# Mutating a minibinder against the nucleoid-associated protein CMJ74_08925

A glycine flanked by two more glycines marked this site on CMJ74_08925, a nucleoid-associated protein from Planctomycetia. Their loop offered bare backbone beside a helical surface of leucines, alanines and charged residues. The binder was a 66-residue minibinder. Every structure and outcome here came from computation, and none was measured at the bench.

Target sequence: MFKGIGDLAGMLKQAQSMGSRMKEMNEQLSAMRATGNAGGGLVEVEVNGLGEMTRISIDPTLLEKKDLELIEDLVPAATNAALQKAKQQQARTMQDLAGGMDIPGLSDAINSLGDPSGNVPPASES

Starting binder: NELEFYFDKNMSPEERAEGFAIYITQRMRQQGMSDEEIREDLENMAKQSKRPEMRQAMLEMVKELQ

Backbone model:
């Protein structure tokens, strides 16, 4: 005979522990900064580890040259460069947090967030 | 300042793109960037640009750096 959930108190404790770890991870990601440049710094973009743009800097020379298409080329280039660097930092930060914890499967879950392939087998820690 | 940017309306779009590629390459060298770093910037711009003449100018400059 099944009883459904066997231990509700244990599930609540697990959820609270996950919530605390997720809050800490989110705070560290929000505090990270990554910078991407295009055109030798004519456009510079800064993002955080959550993928939010925190700053953009456009060299005033671009305004004097009145080439809007050039700005429209440079902004995506700088933004995508910043996002690529942020993805690398995000993955490293999540790995460092997982490496400081002895939790089975957490490292694999973090690697899945950094890898769109997604199908990670259940794992022991290495 | 005259080396920073070529905007001459008498130039073709291809000539303006080539001038821009030269300008940003010189700017990156003045900043002390390595040829590999400069190549990466130019390739990223080529990847992101919607303009064929800009993509061509960036990729031709990449070849000049090899």
């Amino acid at each position: 005979m099944f009883k459904g959930i066997g231990d509700l108190a244990g599930m609540l404790k697990q959820a609270q522990s996950m919530g605390s770890r997720m809050k800490e991870m989110n705070e560290q990601l929000s505090a990270m900064r990554a910078t991407g440049n295009a055109g030798g710094g004519l456009v510079e973009v800064e993002v955080n580890g959550l993928g939010e743009m925190t700053r953009i800097s456009i060299d005033p020379t671009l305004l004097e040259k009145k080439d809007l298409e050039l700005i429209e080329d440079l902004v995506p280039a700088a933004t995508n460069a910043a996002l690529q660097k942020a993805k690398q930092q995000q993955a490293r930060t999540m790995q460092d947090l997982a490496g400081g914890m002895d939790i089975p499967g957490l490292s694999d879950a973090i690697n899945s967030l950094g890898d769109p392939s997604g199908n990670v087998p259940p794992a022991s820690e290495s | 300042n005259e080396l920073e940017f070529y905007f001459d309306k008498n130039m073709s779009p291809e000539e303006r793109a080539e001038g821009f590629a030269i300008y940003i390459t010189q700017r990156m060298r003045q900043q002390g960037m390595s040829d590999e770093e400069i190549r990466e910037d130019l390739e990223n711009m080529a990847k992101q640009s919607k303009r064929p003449e800009m993509r061509q100018a960036m990729l031709e400059m990449v070849k000049e750096l090899q």

In the starting model, the binder's F20 lay against target L42, L70 and L74. Binder R27 and Q31 hydrogen-bonded to the backbone of target G40, and R27 also paired with target D59. Mutations always refer to the binder, and each mutant was built on the running best.

## The charged patch and neighboring helix

F7E/D41E/N44I weakened predicted binding, and the model could not place the mutant reliably. Binder F7 had rested on target K65 and D67, D41 had grazed the glycine loop, and N44 had hydrogen-bonded to the backbone of target A77. Isoleucine cannot make that side-chain bond, and E7 may have been repelled by D67.

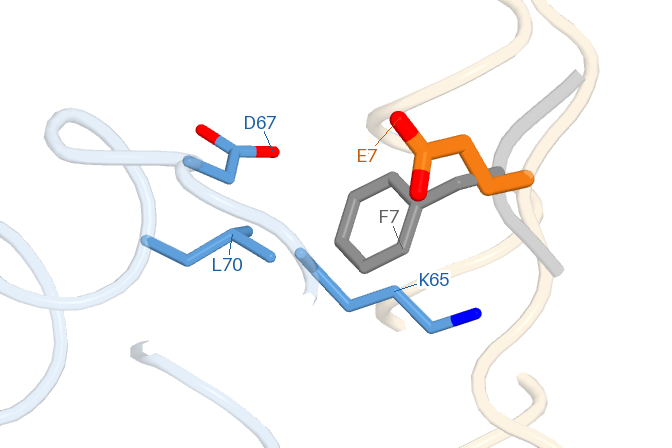
F7E near target K65, D67 and L70, with the old side chain gray, the new one orange and target residues blue. These views use one predicted model apiece and draw its polar contacts as dashes; the description keeps to bonds found in a majority of the models.

For E4N/Q48M/R51D, the computed result was a large loss, again without a dependable pose. Binder R51 had formed salt bridges with target D67, E69 and D73, so aspartate probably put like charges together. Methionine also removed the amide that bonded binder Q48 to target N80. Binder E4 had no lasting contact.

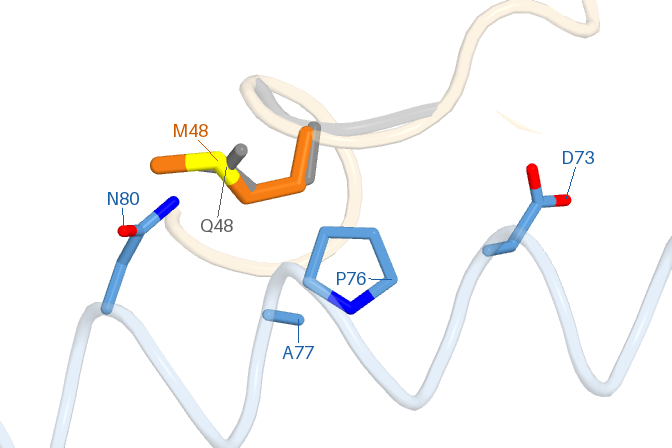
Q48M, overlaid on the earlier pose, near target D73, P76, A77 and N80.

F7K/Q31N/R51N appeared to disfavor binding strongly and left the pose uncertain. Even a neutral replacement for binder R51 gave up its charge pairing. The shorter N31 may have fallen short of target G40, and K7 may have clashed in charge with target K65.

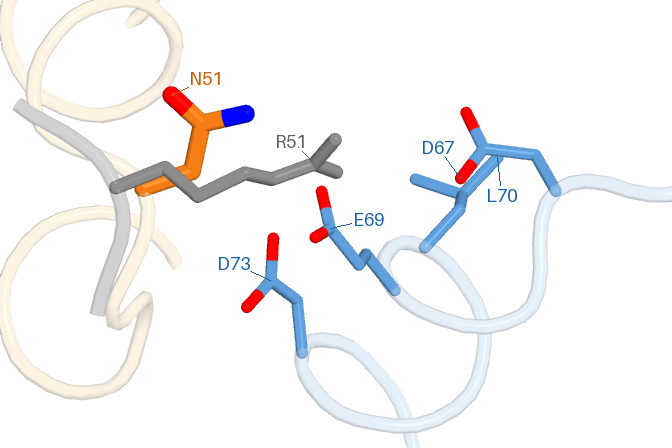
R51N, overlaid on the earlier pose, near target D67, E69, L70 and D73.

F5Q/F7Q had essentially no effect on predicted binding. Binder position 5 stayed clear of the target, while Q7 still touched target K65 but no longer D67. An aromatic ring seemed dispensable at both positions.

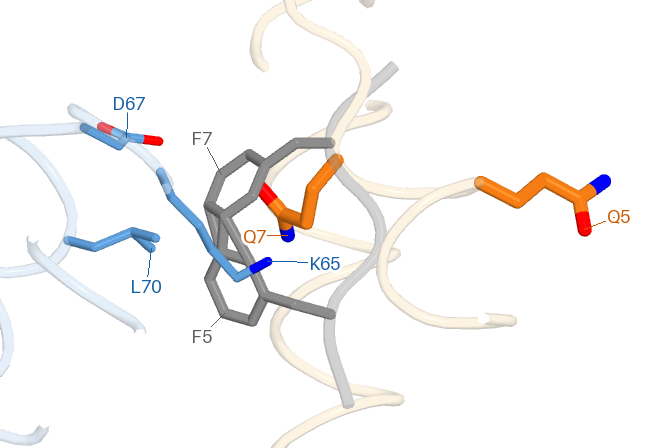
F7Q and F5Q, with target K65, D67 and L70.

F7M/D8P/Q48S gave a predicted gain and became the running best. Binder M7 reached target L70 and made a backbone hydrogen bond to K65, while S48 kept the bond to target N80 and fitted against P76 as well as A77. Binder P8 made no steady contact, but L3 and R16 now approached target K65, the latter with a like charge. Flexible methionine and compact serine plausibly allowed a closer fit, though neither was tested alone.

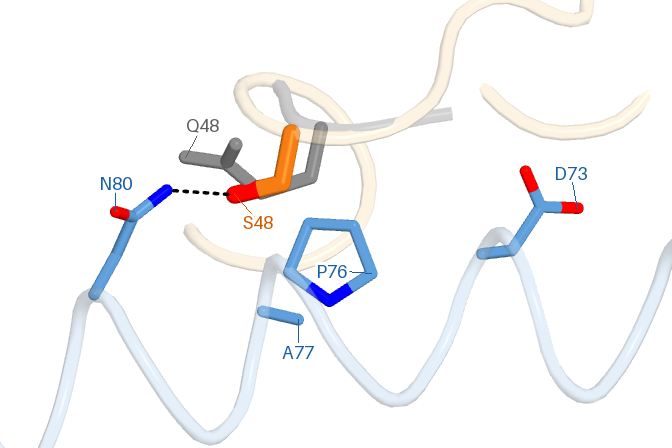
Q48S beside target D73, P76, A77 and N80.

## The glycine loop and its surroundings

D41P/N44R appeared to disfavor binding heavily, and no trustworthy pose emerged. In the running best, binder D41 touched target A38 and hydrogen-bonded to the backbone of G39 and G40. Proline could not replace those bonds and may have distorted its helix, while arginine was perhaps too long for the space beside target A77.

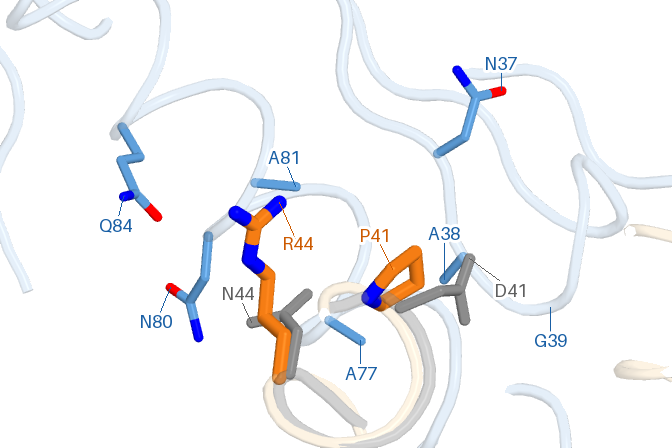
N44R and D41P, overlaid on the earlier pose, near target A38, G39, A77 and N80.

Y23F/D41Q sharply weakened modelled binding. Binder F23 grazed target L42 as tyrosine had. Q41 kept the glycine bonds and added one to target N37, and binder M45 gained contact with target A38 and G39. However, binder N44 lost both its hydrogen bond and its packing at target A77, a possible cost.

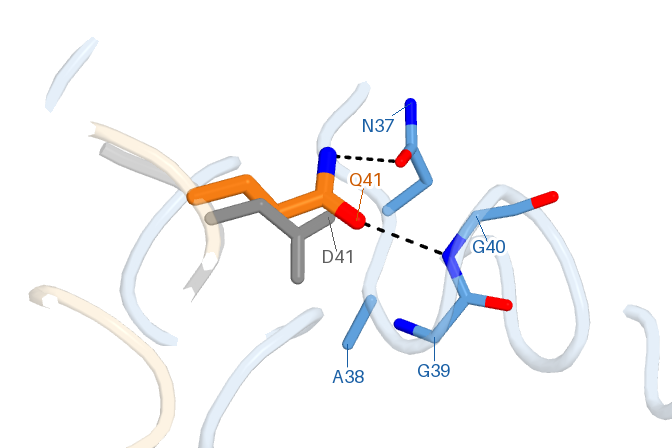
D41Q beside target N37, A38, G39 and G40.

With E18Q/Y23F/D41Q, the prediction was a plain loss relative to the running best. Binder F23 now rested on target L42 and Q41 held the glycines, but N44 again left target A77. Binder position 18 made no steady contact, so the contacts did not explain why this loss was milder.

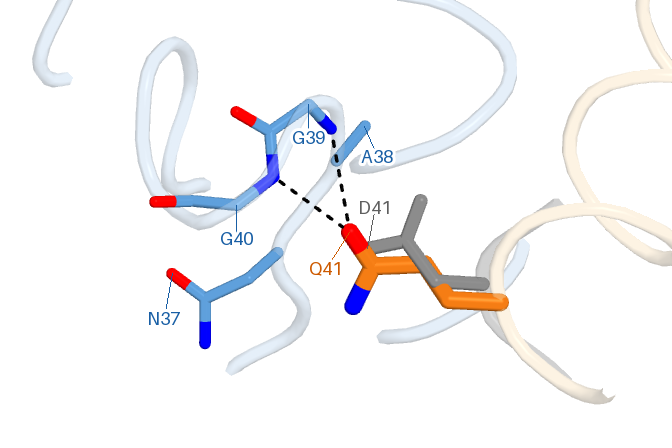
D41Q in this mutant, with target N37, A38, G39 and G40.

R16K/I24L/S48N appeared to disfavor binding. Binder L24 and N48 kept their predecessors' partners. K16, however, gave up arginine's salt bridge to target D67 along with its closeness to K65, and binder F20 slipped off target L74. Losing a charge pair and a hydrophobic contact may account for the decline.

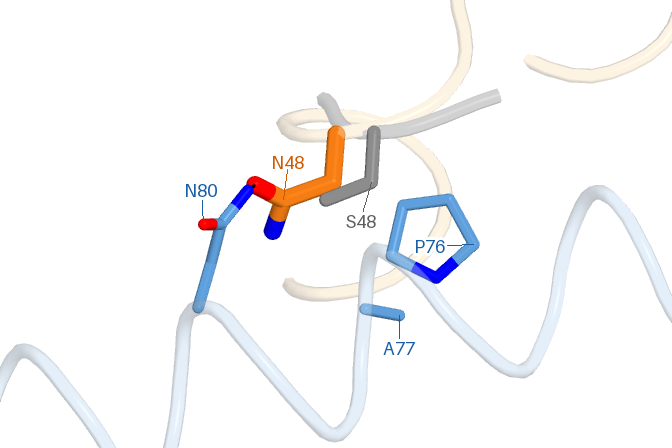
S48N beside target P76, A77 and N80.

## The rim and the leucine patch

M33A/K47R improved predicted binding and was carried forward. Neither binder position touched the target consistently before or after, so the contacts offered no explanation.

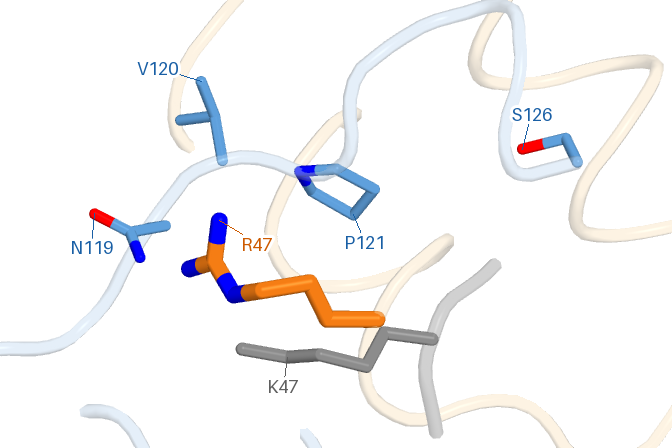
K47R, with target N119, V120, P121 and S126.

For F20M/M28L/Q31Y, the computed result was a large loss. Binder M20 touched target G39 and L70 but no longer L42 or L74, suggesting that a slim chain covered the leucines less well than a ring. Binder L28 stayed against target G40, but Y31 lost the hydrogen bond to it. Binder L3 gained target L42, while E4 left target K65.

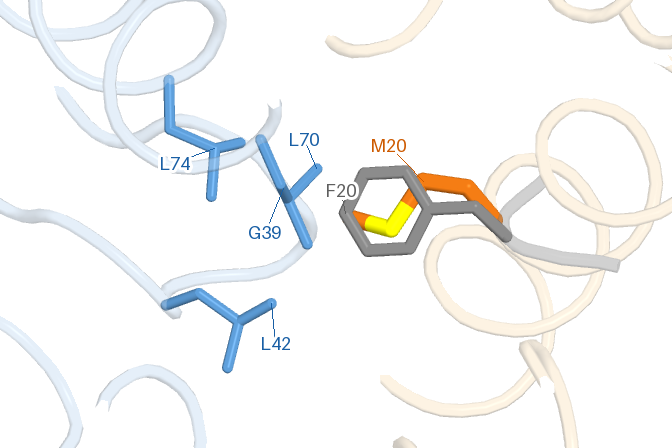
F20M among target G39, L42, L70 and L74.

N1F/L3F/S48M appeared to disfavor binding. Both new rings lost the faint contacts their predecessors had around target T61, and binder Y23 came off target L42. Binder M48 lay against target P76, A77 and N80 but could not reproduce serine's hydrogen bond to N80, which may have mattered more than added bulk.

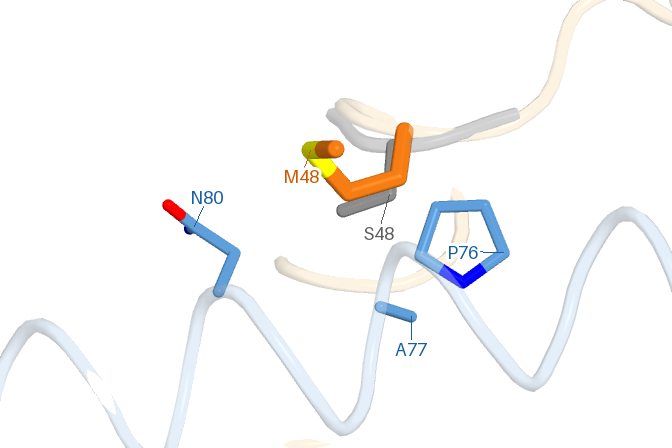
S48M beside target P76, A77 and N80.

E4N/E43Q/R47P weakened predicted binding. Binder N4 hydrogen-bonded to target K65, which glutamate had simply rested on, and binder N1, M7 and M45 gained contacts. Yet binder R16 lost target D67, and N44 lost target A77. Positions 43 and 47 had no steady partners, but proline within that binder helix may have displaced N44.

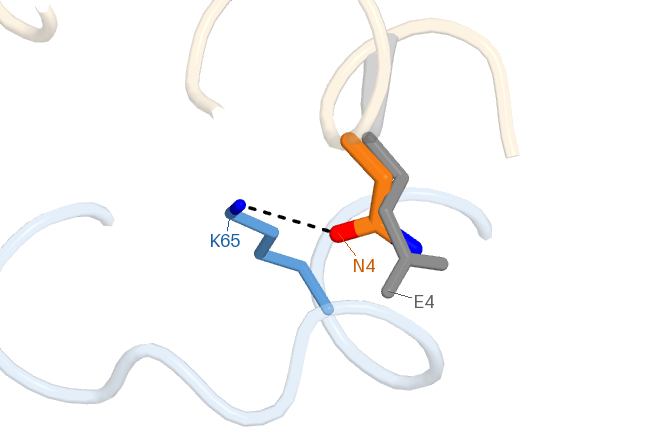
E4N beside target K65.

## The contacts around target G39

N1S/R29Q/D41H gave a predicted loss. Binder S1 only brushed target T61, and position 29 remained out of contact. H41 kept the glycine bonds and leaned on target N37 and A38. Binder M45 moved from target L74 to G39, and N44 stopped packing against target A77, but these shifts did not clearly explain the result.

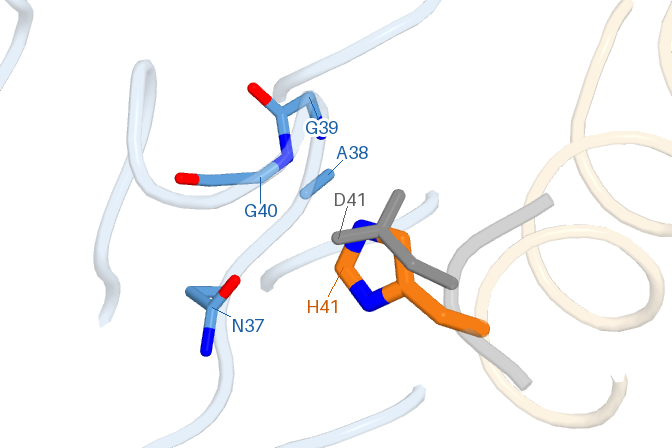
D41H beside target N37, A38, G39 and G40.

I24A/S49A appeared to disfavor binding strongly. Binder A24 still touched target G39 and M45 gained target A77, but binder D41 lost its hold on A38, G39 and G40. A49 also lacked the hydroxyl that had bonded to target D73. Shrinking position 24 may have unsettled the fit around the loop, although the mutations were not separated.

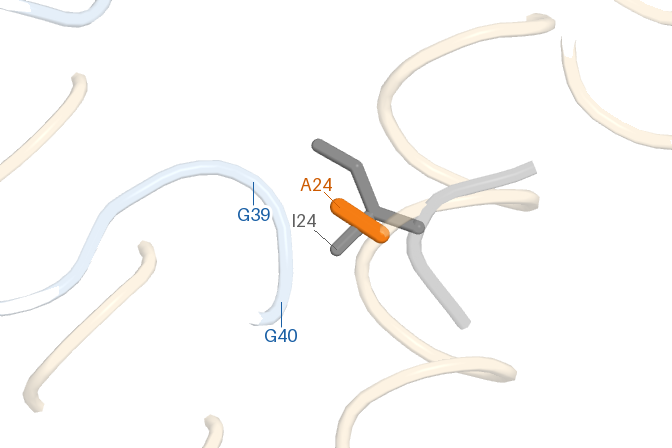
I24A beside target G39 and G40.

I24T/D41Q improved predicted binding and became the running best. Binder T24, branched like isoleucine, stayed against target G39, which binder F20 and M45 now also touched. Q41 kept contact with target A38 and hydrogen-bonded to the backbone of N37, G39 and G40. Some packing was lost, at binder E4, N44 and M45, but N44 kept its hydrogen bond to target A77. The earlier D41Q mutants had carried Y23F and lost that bond, so glutamine's value seemed to depend on its context.

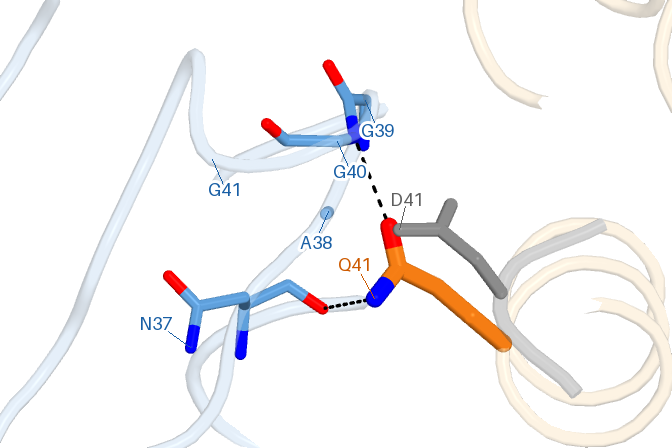
D41Q with target N37, A38, G39, G40 and G41.

## What the predictions favored

That last mutant was the best overall, carrying F7M/D8P/I24T/M33A/D41Q/K47R/Q48S. It had a confidently modelled interface and far better predicted binding than the start.

Final binder: NELEFYMPKNMSPEERAEGFAIYTTQRMRQQGASDEEIREQLENMARSSKRPEMRQAMLEMVKELQ

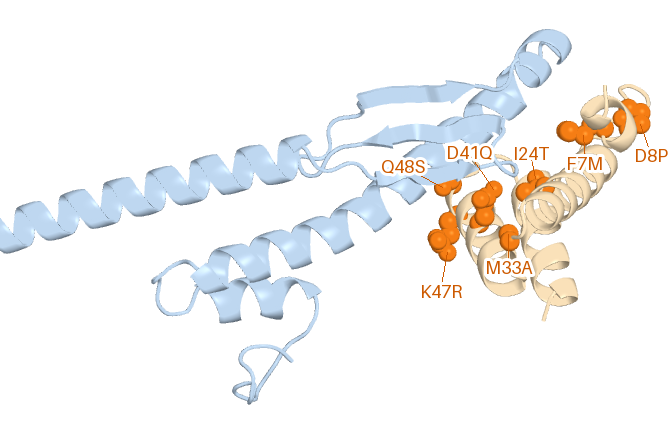
The final complex, with the target pale blue, the binder pale orange and side chains changed from the start as orange spheres.

Because mutations came in groups, preferences at single positions remained inferences. At the target's glycine loop, the predictions favored backbone hydrogen bonds from binder R27, Q31 and Q41, with a compact, branched side chain at 24. The target's leucines suited an aromatic F20, flanked by M7 and Y23. Its acidic residues suited arginines, with binder R16 at D67, R27 at D59 and R51 at E69 and D73. Along the target helix, small polar side chains were favored, with binder N44 bonding to A77, S48 to N80 and S49 to D73.

The predictions argued against removing or reversing the charge at binder position 51, putting proline in the helix spanning 41 to 48, and trading the hydrogen-bonding side chains at 31, 44, 48 or 49 for hydrophobic ones.